# An antibody Fv against a PRC-barrel protein

The target is a PRC-barrel domain-containing protein, and its sequence here may represent just one domain.

Target: MKAKWAAVLIAASTFGVMSSQASAQVAGSQTIGVSVEQEAIIINGWSAKKSLLGKPIYNEQGQKVGVLHDIIIAPDNAASFAIVAAHQFLGVSQHDVAVPLSQIDYSNGKLVWAGATKDAVKAIPAFQYAKVRATPMARKEYSEHH

The site combines an exposed, partly hydrophobic loop with neighbouring strands and lysines. The binder is an antibody Fv, with heavy (HC) and light (LC) chains each numbered sequentially.

Starting design: VH: EVQLVESGGGLVKPGGSLKLSCTASGFTFSKYAMSWVRQTPEKRLEWVAFISNDGSKIYYPDTVKGRFTISRDNAENTLYLQMSSLKSEDTAIYYCARITDNDSMYWGLGTTLTVSS VL: DIQMTQSPSSLSASLGGRVTITCKASQDVYDDLAWYQHKPGKGPRLLIHYADQLAPGIPSRFSGSGSGRDYSFSISNLEPEDVATYYCLQHDKLASFGAGTKLELK

Predicted structure:
């Protein structure tokens, strides 16, 4: 019984709180830094430097299918992507692919890309990594052109 | 059939120079990175040089850096190794190698360089 | 530079037998590890790539295993044609070979 009306209360509360906080935090009084809740998210997050960049990526069969070369974050924070070097020698990438970061998980001490057979990854059209902007767009500029 | 045929080996005195060639056939040469690897008289294998498919990326180990120059002519399907300031330690069989789609090497037949007084 | 320590330097074994060769890297090479067979007068031949994957046309009596820094290569049911020198190669960071293992038959 409690879970049913608690769920309704949580949904309405979440929606109302988000609208109310967005309205109340306009102009001149923006909090700088992170909340205690955000700190917990950061601590349990994936560190790009410590855990992602330069690390091998495996499929479910334990076969190496690439190396995570870069992480691309949309300026609106709506999406994140990995740039995977699916084919490299001497650390030189010969075939880059772009992958939604949500398709990569951390399992048994390894980065795992589920469903990524070696043949499937080789068949993905090469992503032209050199086309990634050296100078990022501002958030407002991105929103107007996206 | 894929073939890699090295040539240009010979006897050279210390301090001398020599240019090796590798003629490729049976595949689209310009699509593949290439390498030179040598086998010493002690039967050790040593990587010597790497060049990307378009020639834009070139790497050497410290042992030959500044003395060896890898190059390619994609129109002539030929890989080169210009060697200078040769030392007795450079005596070896030199192999041309194609970097395969599976990050492995497909090796040529080899050509022998002897550096001796 | 990554050092590859290959053991043993030589082996002697009987026809139909089994041998195992190891390579230890000075740091993790992330399965960028291949095994080559070399006979005099010919270029080396790829046997195993990505640590454990048999190259096309290579008999299944050849096998590879390992991960991280520690890799092994085995030949079962030895035949006279297996007399050769065997090398591991890492290609994760630059390229470096093991010192080689000469296989002879008793």
């Amino acid at each position: 019984m409690k879970a049913k009306w608690a769920a309704v209360l949580i949904a309405a509360s979440t929606f109302g709180v988000m609208s109310s906080q967005a309205s109340a935090q306009v102009a001149g009084s923006q909090t700088i830094g992170v909340s205690v809740e955000q700190e917990a998210i950061i601590i349990n997050g994936w560190s790009a430097k410590k855990s992602l960049l330069g690390k091998p990526i495996y499929n479910e069969q334990g076969q190496k299918v690439g190396v995570l070369h870069d992480i691309i974050i949309a300026p609106d924070n709506a999406a994140s992507f990995a740039i995977v070097a699916a084919h490299q020698f001497l650390g030189v990438s010969q075939h880059d692919v772009a992958v939604p970061l949500s398709q990569i998980d951390y399992s048994n001490g390894k980065l795992v890309w589920a469903g990524a057979t070696k043949d499937a990854v080789k068949a993905i059209p090469a992503f032209q990594y050199a086309k990634v902007r050296a100078t990022p767009m501002a958030r407002k500029e991105y929103s107007e052109h996206h | 059939e894929v073939q890699l045929v090295e040539s240009g080996g010979g006897l050279v005195k210390p301090g001398g120079s020599l240019k090796l060639s590798c003629t490729a056939s049976g595949f689209t040469f310009s699509k593949y990175a290439m390498s030179w690897v040598r086998q010493t008289p002690e039967k050790r294998l040593e990587w010597v040089a790497f060049i990307s498919n378009d020639g834009s990326k070139i790497y050497y180990p410290d042992t030959v850096k500044g003395r060896f120059t890898i190059s390619r002519d994609n129109a002539e399907n030929t890989l080169y190794l210009q060697m200078s300031s040769l030392k007795s330690e450079d005596t070896a069989i030199y192999y041309c190698a194609r970097i395969t789609d599976n990050d492995s090497m497909y090796w040529g037949l080899g050509t022998t360089l002897t550096v001796s007084s | 530079d990554i050092q590859m320590t290959q053991s043993p330097s030589s082996l002697s074994a009987s026809l139909g037998g089994r041998v195992t060769i190891t390579c230890k890297a000075s740091q993790d090479v992330y399965d960028d590890l291949a095994w080559y067979q070399h006979k005099p007068g010919k270029g080396p031949r790829l046997l195993i790539h990505y640590a454990d994957q048999l190259a096309p046309g290579i008999p299944s009596r050849f096998s590879g295993s390992g991960s991280g820094r520690d890799y092994s290569f085995s030949i079962s049911n030895l035949e006279p044609e297996d007399v050769a020198t065997y090398y591991c190669l890492q290609h994760d960071k630059l390229a470096s070979f093991g010192a080689g293992t000469k296989l002879e038959l008793k």

All structures, and all gains, losses and ties, are estimated by computation rather than measured.

Initially, HC Trp47, Phe50, Tyr59, Ile99 and Met105 pack around the target's Phe89, Leu90 and Val92, while LC Asp32 pairs with its Lys64. Each trial mutates the incumbent, the best design so far, and is compared with it. Binder residues carry HC or LC; all others are the target's.

## HC CDR3 beside target His87

What does HC Asn102→Thr do? The prediction is essentially unchanged, and the incumbent stays. Asparagine only brushes His87 and Lys122, and threonine only His87, so little contact is at stake.

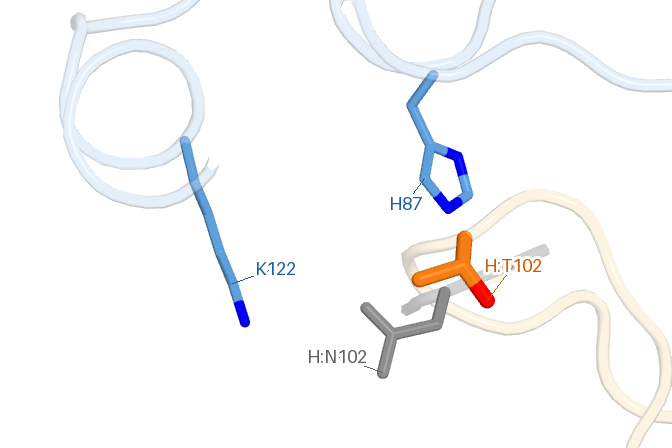
HC Asn102→Thr near His87 and Lys122, with the old side chain gray, the new one orange and target residues blue. Here and below, any dashes link polar atoms that lie close in one sampled model; some don't hold up in repeat predictions, and the text doesn't count them.

How does HC Asp101→Phe fare? It brings a predicted loss and is dropped. Aspartate hydrogen-bonds to His87 through its own backbone, while the mutant cannot be placed reliably. Phenylalanine has the same backbone, so its bulk or lack of charge may unsettle the loop.

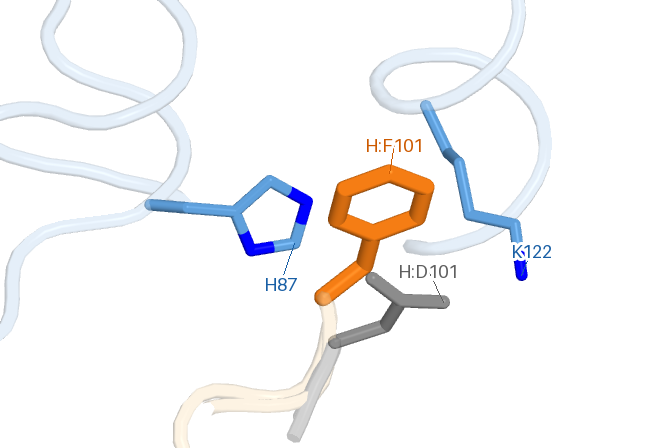
HC Asp101→Phe with target His87 and Lys122.

## Around the target's hydrophobic loop

What comes of LC Asp92→Tyr? A predicted gain makes this the incumbent. In LC CDR3, aspartate merely grazes Lys64, Leu90 and Gly91, whereas tyrosine hydrogen-bonds to the backbone of Gly54. LC Leu89 also gains packing on Phe89, and LC Ala95 on Leu90. The longer side chain probably helps seat the whole loop.

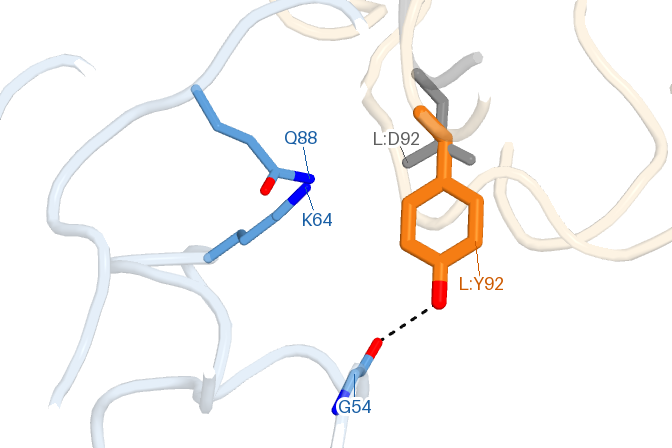
LC Asp92→Tyr with target Gly54, Lys64 and Gln88.

What about HC Ala33→Leu + LC Leu94→Tyr + LC Ala95→Ile? Together they give a predicted loss and are discarded. HC Leu33, in CDR1, packs on Val92 and Gln94, LC Tyr94 keeps the Leu90 contact, and LC Ile95 adds Phe89. However, HC Tyr59 leaves Val92, LC Leu89 leaves Phe89, and LC His91 loses its backbone bond to Leu90. Three larger side chains may overfill this space.

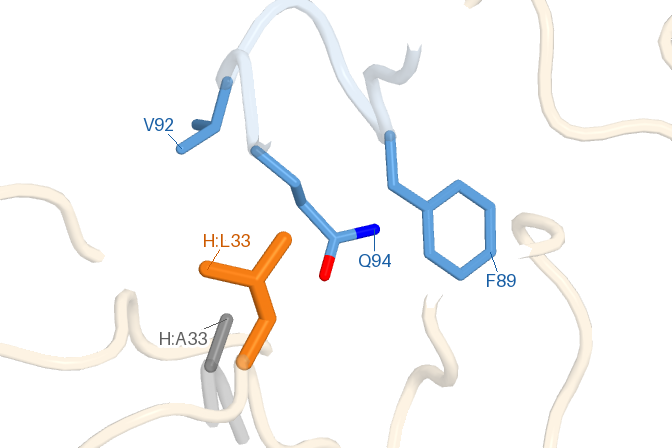
HC Ala33→Leu with target Phe89, Val92 and Gln94.

Where does HC Phe50→Asn + HC Lys57→Val + LC Leu94→Ile lead? The predicted loss is large, so the incumbent stands. No trustworthy pose emerges. Previously, HC Phe50 in CDR2 covered Phe89, Leu90 and Val92, HC Lys57 skimmed Val92, and LC Leu94 packed on Leu90. Replacing a broad aromatic ring with a small amide is a plausible cause, though it is not tested alone.

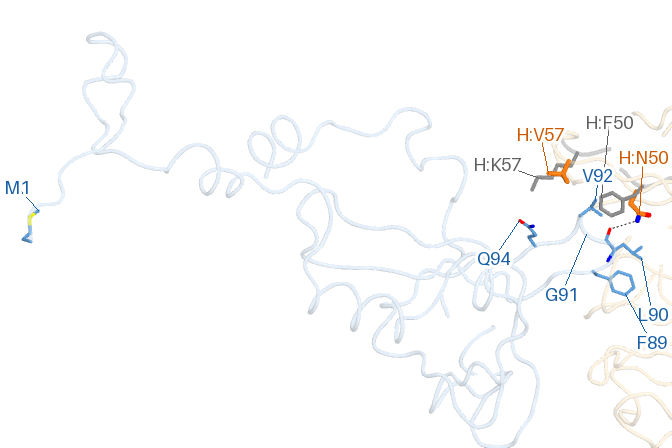
HC Phe50→Asn + HC Lys57→Val with target residues including Phe89, Leu90 and Val92.

## LC CDR1 and the HC loops

What follows from HC Asn53→Asp + HC Met105→Leu + LC Asp31→Gln? This trial yields a large predicted gain, and all three mutations carry forward. HC position 53 has no stable contact either way, and HC Leu105 packs on Phe89 as methionine did. LC Asp31 hardly reached Tyr58, but the longer glutamine hydrogen-bonds to it and packs on Pro56.

The pose also shifts. HC Asp103 gives up His87 and Gln88 and forms a salt bridge with Lys118, the HC Asp101 backbone bonds to Gln63, and LC Tyr30 moves from Pro56 to Gly54. The glutamine is an attractive explanation, but the credit belongs to the set.

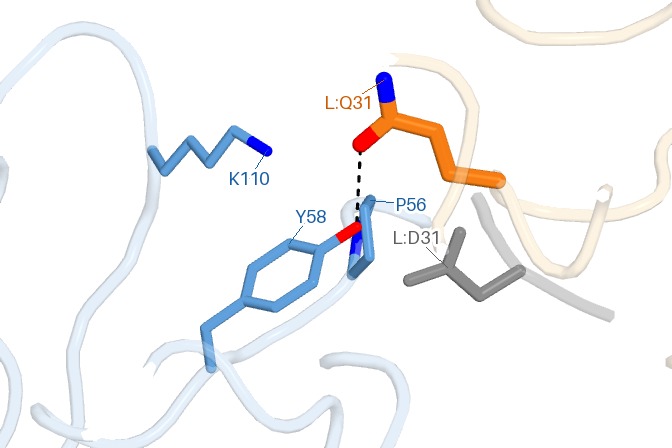
LC Asp31→Gln with target Pro56, Tyr58 and Lys110.

How does HC Lys57→Gln + HC Asp103→Ser + LC Leu94→Val compare? It is rejected with a large predicted loss. In the incumbent, HC Lys57 rests on Ser93, HC Asp103 touches Phe89 and pairs with Lys118, and LC Leu94 shares a backbone bond with Leu90. The mutant's placement is uncertain. Serine cannot make the salt bridge, which may contribute.

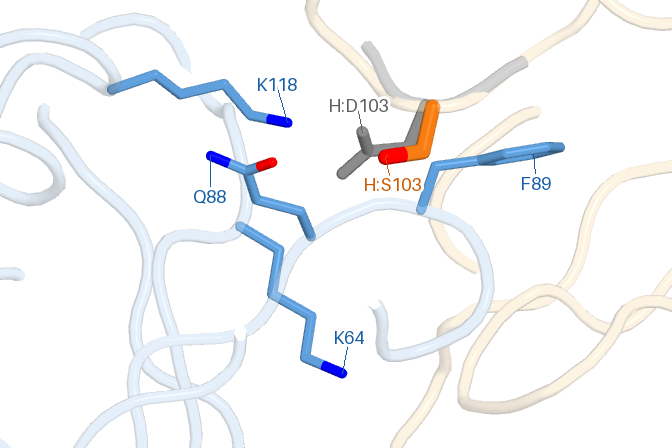
HC Asp103→Ser, laid onto the earlier pose, with target Lys64, Gln88, Phe89 and Lys118.

What happens with LC Gln31→Arg? A large predicted loss keeps glutamine in place. Its contacts with Pro56 and Tyr58 give way to a complex that cannot be modelled with confidence. Arginine may be too long here, or its charge unwelcome near Lys110.

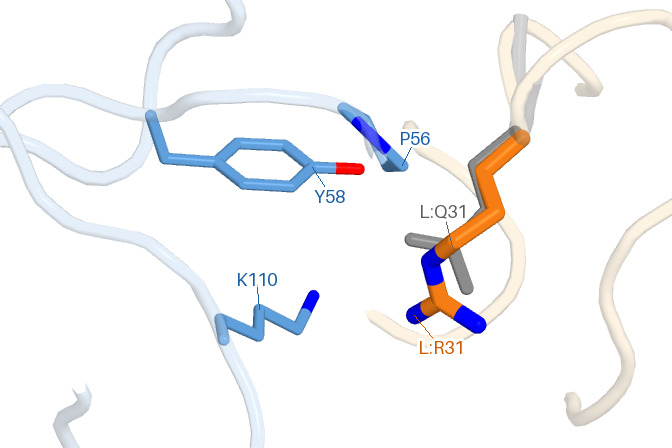
LC Gln31→Arg, laid onto the earlier pose, with target Pro56, Tyr58 and Lys110.

What is the effect of HC Ile99→Tyr? This mutation is set aside after a large predicted loss. Isoleucine packs on Phe89 from CDR3, but tyrosine only grazes Gln88, in a different pose. The space beside Phe89 probably suits a compact aliphatic group better than a polar-tipped ring.

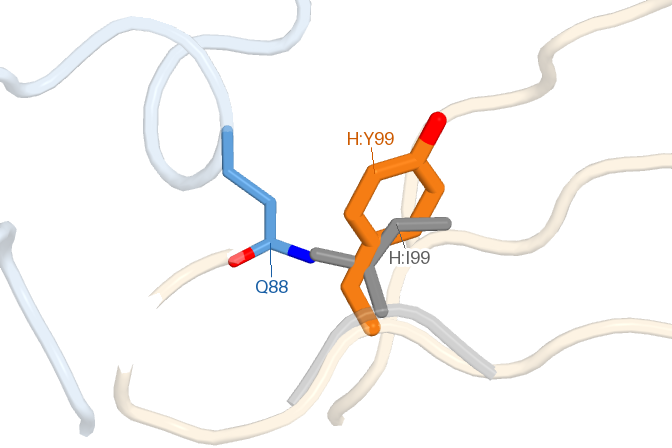
HC Ile99→Tyr with target Gln88, the old binder laid onto the new pose.

And LC Tyr30→Asp? The result is a large predicted loss, and tyrosine stays. It packs on Gly54 and Val67 and bonds to Lys64 through its backbone, while aspartate makes only glancing contacts. LC Gln31 also loses Pro56, LC Tyr50 loses Tyr58, and HC Asp101 loses Gln63. The ring seems to brace contacts well beyond its own.

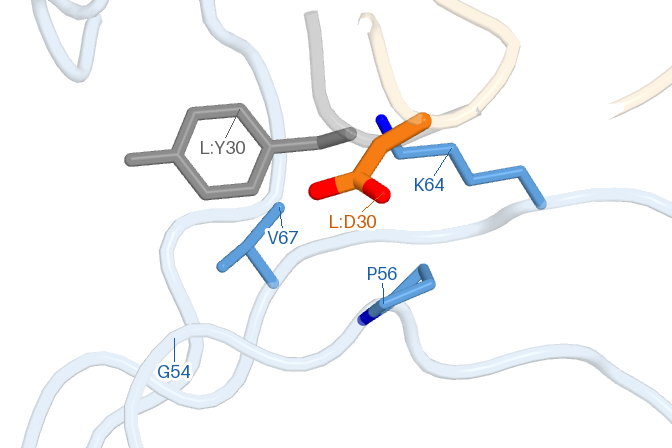
LC Tyr30→Asp with target Gly54, Pro56, Lys64 and Val67.

## Near target Gln63, Lys64 and Lys118

What does HC Asp103→Glu change? It gives a predicted loss and is not kept. Glutamate retains both the Lys118 salt bridge and the Phe89 packing, and adds a bond to the Phe89 backbone. Yet HC Phe50 loses Val92 and HC Asp101 loses Gln63. The extra carbon may displace neighbours, costing more than the new bond returns.

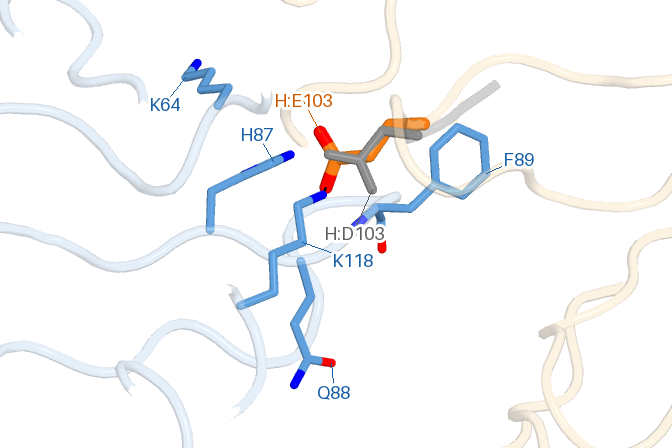
HC Asp103→Glu with target residues including Phe89 and Lys118.

How does HC Lys57→Asp + LC Asp32→His + LC Lys93→Tyr turn out? The incumbent survives, as the predicted loss is large. HC position 57 trades Ser93 for a salt bridge with Lys122, and LC position 93 remains peripheral. LC Asp32 paired with Lys64 and hydrogen-bonded to His87; histidine instead packs on His69. In the shifted pose, HC Asp103 switches from Lys118 to Lys64, and the backbone bonds from HC Asp101 and LC Tyr30 disappear.

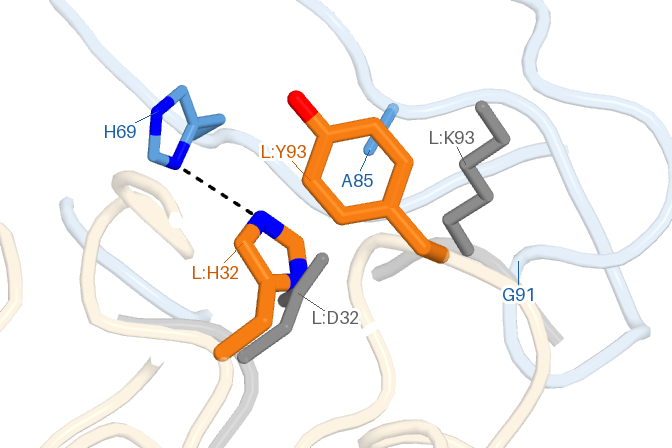
LC Asp32→His + LC Lys93→Tyr with target His69, Ala85 and Gly91, the old binder laid onto the new pose.

What of HC Ile58→Lys + HC Asp101→Glu + LC Leu94→Gly? The prediction is about level, and the incumbent is retained. HC position 58 makes no lasting contact in either form. HC Glu101 still bonds to Gln63 and LC Gly94 to Leu90. Both bonds use the binder's backbone, which may explain the tolerance.

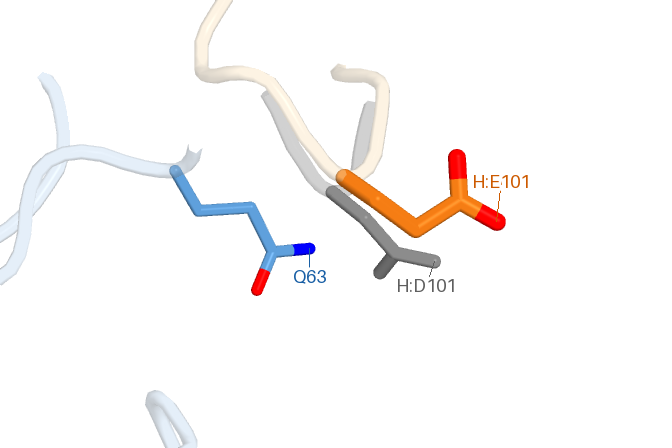
HC Asp101→Glu with target Gln63.

What does LC Asp32→Gln do? A large predicted loss rules it out. The neutral amide bonds to the Gly54 backbone, abandoning Lys64 and His87. As in the histidine trial, the pose shifts, HC Asp103 moves to Lys64, and the same two backbone bonds vanish. This suggests that an acid at LC position 32 satisfies Lys64 and leaves HC Asp103 free for Lys118.

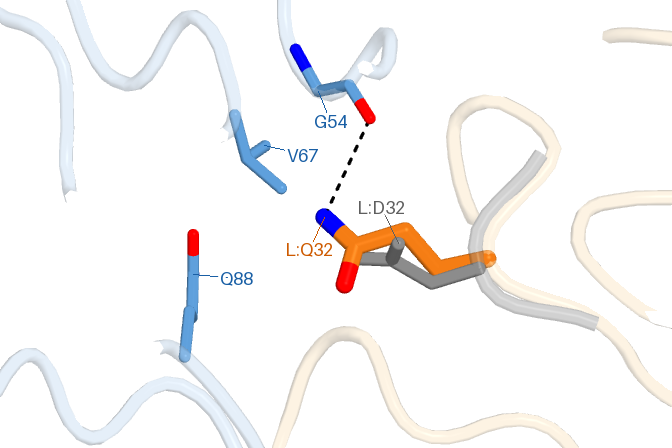
LC Asp32→Gln with target Gly54, Val67 and Gln88, the old binder laid onto the new pose.

How does HC Asn102→Gln fare? It shows a large predicted loss and is dropped. Both amides only brush Gln63, so the contacts do not explain the result. The earlier, neutral threonine was tried before the pose shifted.

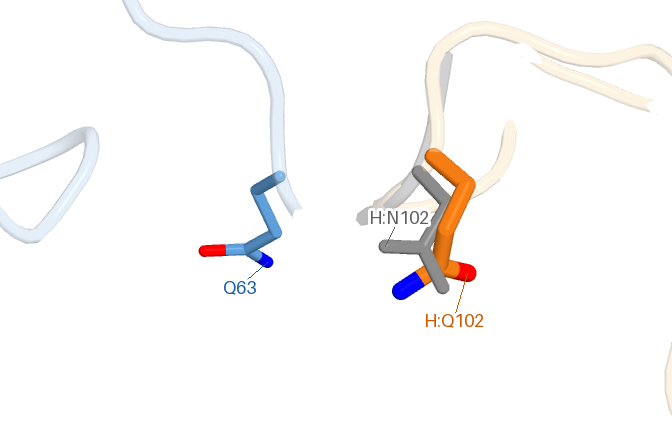
HC Asn102→Gln with target Gln63.

What comes of HC Ile99→His + HC Asp101→Ser + HC Asp103→Trp? The predicted loss is large, and none is adopted. The original residues contact Phe89, Gln63 and Lys118, while the mutant has no dependable pose. Removing two acids and adding two rings may disrupt CDR3, but the effects cannot be separated.

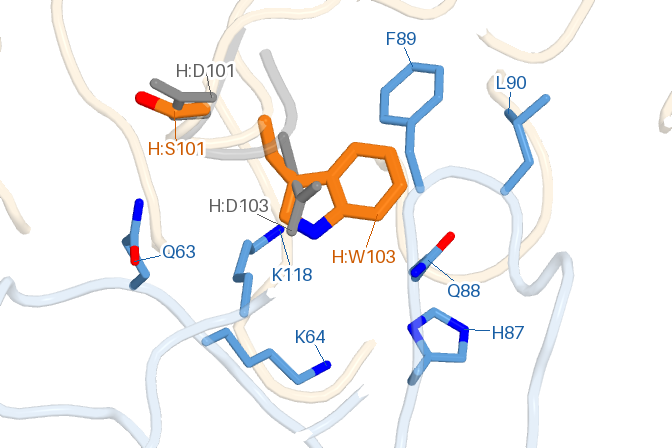
HC Asp103→Trp + HC Asp101→Ser, laid onto the earlier pose, with target residues including Gln63, Phe89 and Lys118.

## The whole interface

The best design carries LC Asp92→Tyr + HC Asn53→Asp + HC Met105→Leu + LC Asp31→Gln. It shows a large predicted gain over the start, with a confidently modelled interface.

Final design: VH: EVQLVESGGGLVKPGGSLKLSCTASGFTFSKYAMSWVRQTPEKRLEWVAFISDDGSKIYYPDTVKGRFTISRDNAENTLYLQMSSLKSEDTAIYYCARITDNDSLYWGLGTTLTVSS VL: DIQMTQSPSSLSASLGGRVTITCKASQDVYQDLAWYQHKPGKGPRLLIHYADQLAPGIPSRFSGSGSGRDYSFSISNLEPEDVATYYCLQHYKLASFGAGTKLELK

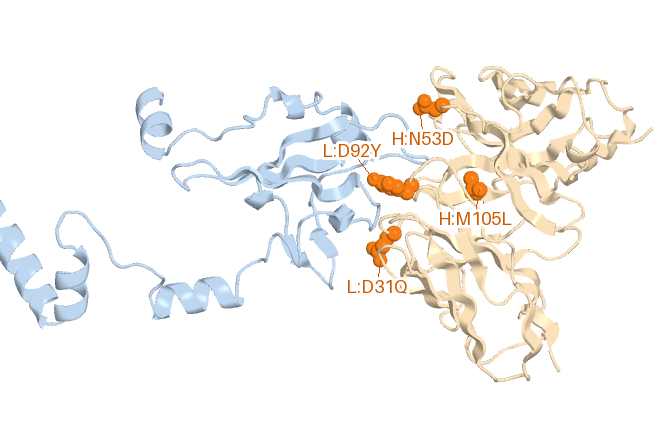
The final complex, with the target pale blue, the binder pale orange and side chains that differ from the start as orange spheres.

The predictions favor a snug hydrophobic cradle for Phe89, Leu90 and Val92: aromatics at HC 47, 50 and 59, and aliphatics at HC 99 and 105. LC His91 and LC Leu94 hold Leu90 through backbone bonds. They also favor tyrosine at LC 92, which finally contacts His87 and Gly91, tyrosine at LC 30 against Gly54 and Val67, and a neutral amide at LC 31 for Pro56 and Tyr58.

The target's lysines are best met in these models by aspartates: LC 32 for Lys64 and HC 103 for Lys118, with LC Asp52 also pairing with Lys110. The predictions disfavor crowding the cradle, removing the LC 30 ring, placing arginine at LC 31, neutralizing LC 32, putting phenylalanine at HC 101, and lengthening HC 102 or 103.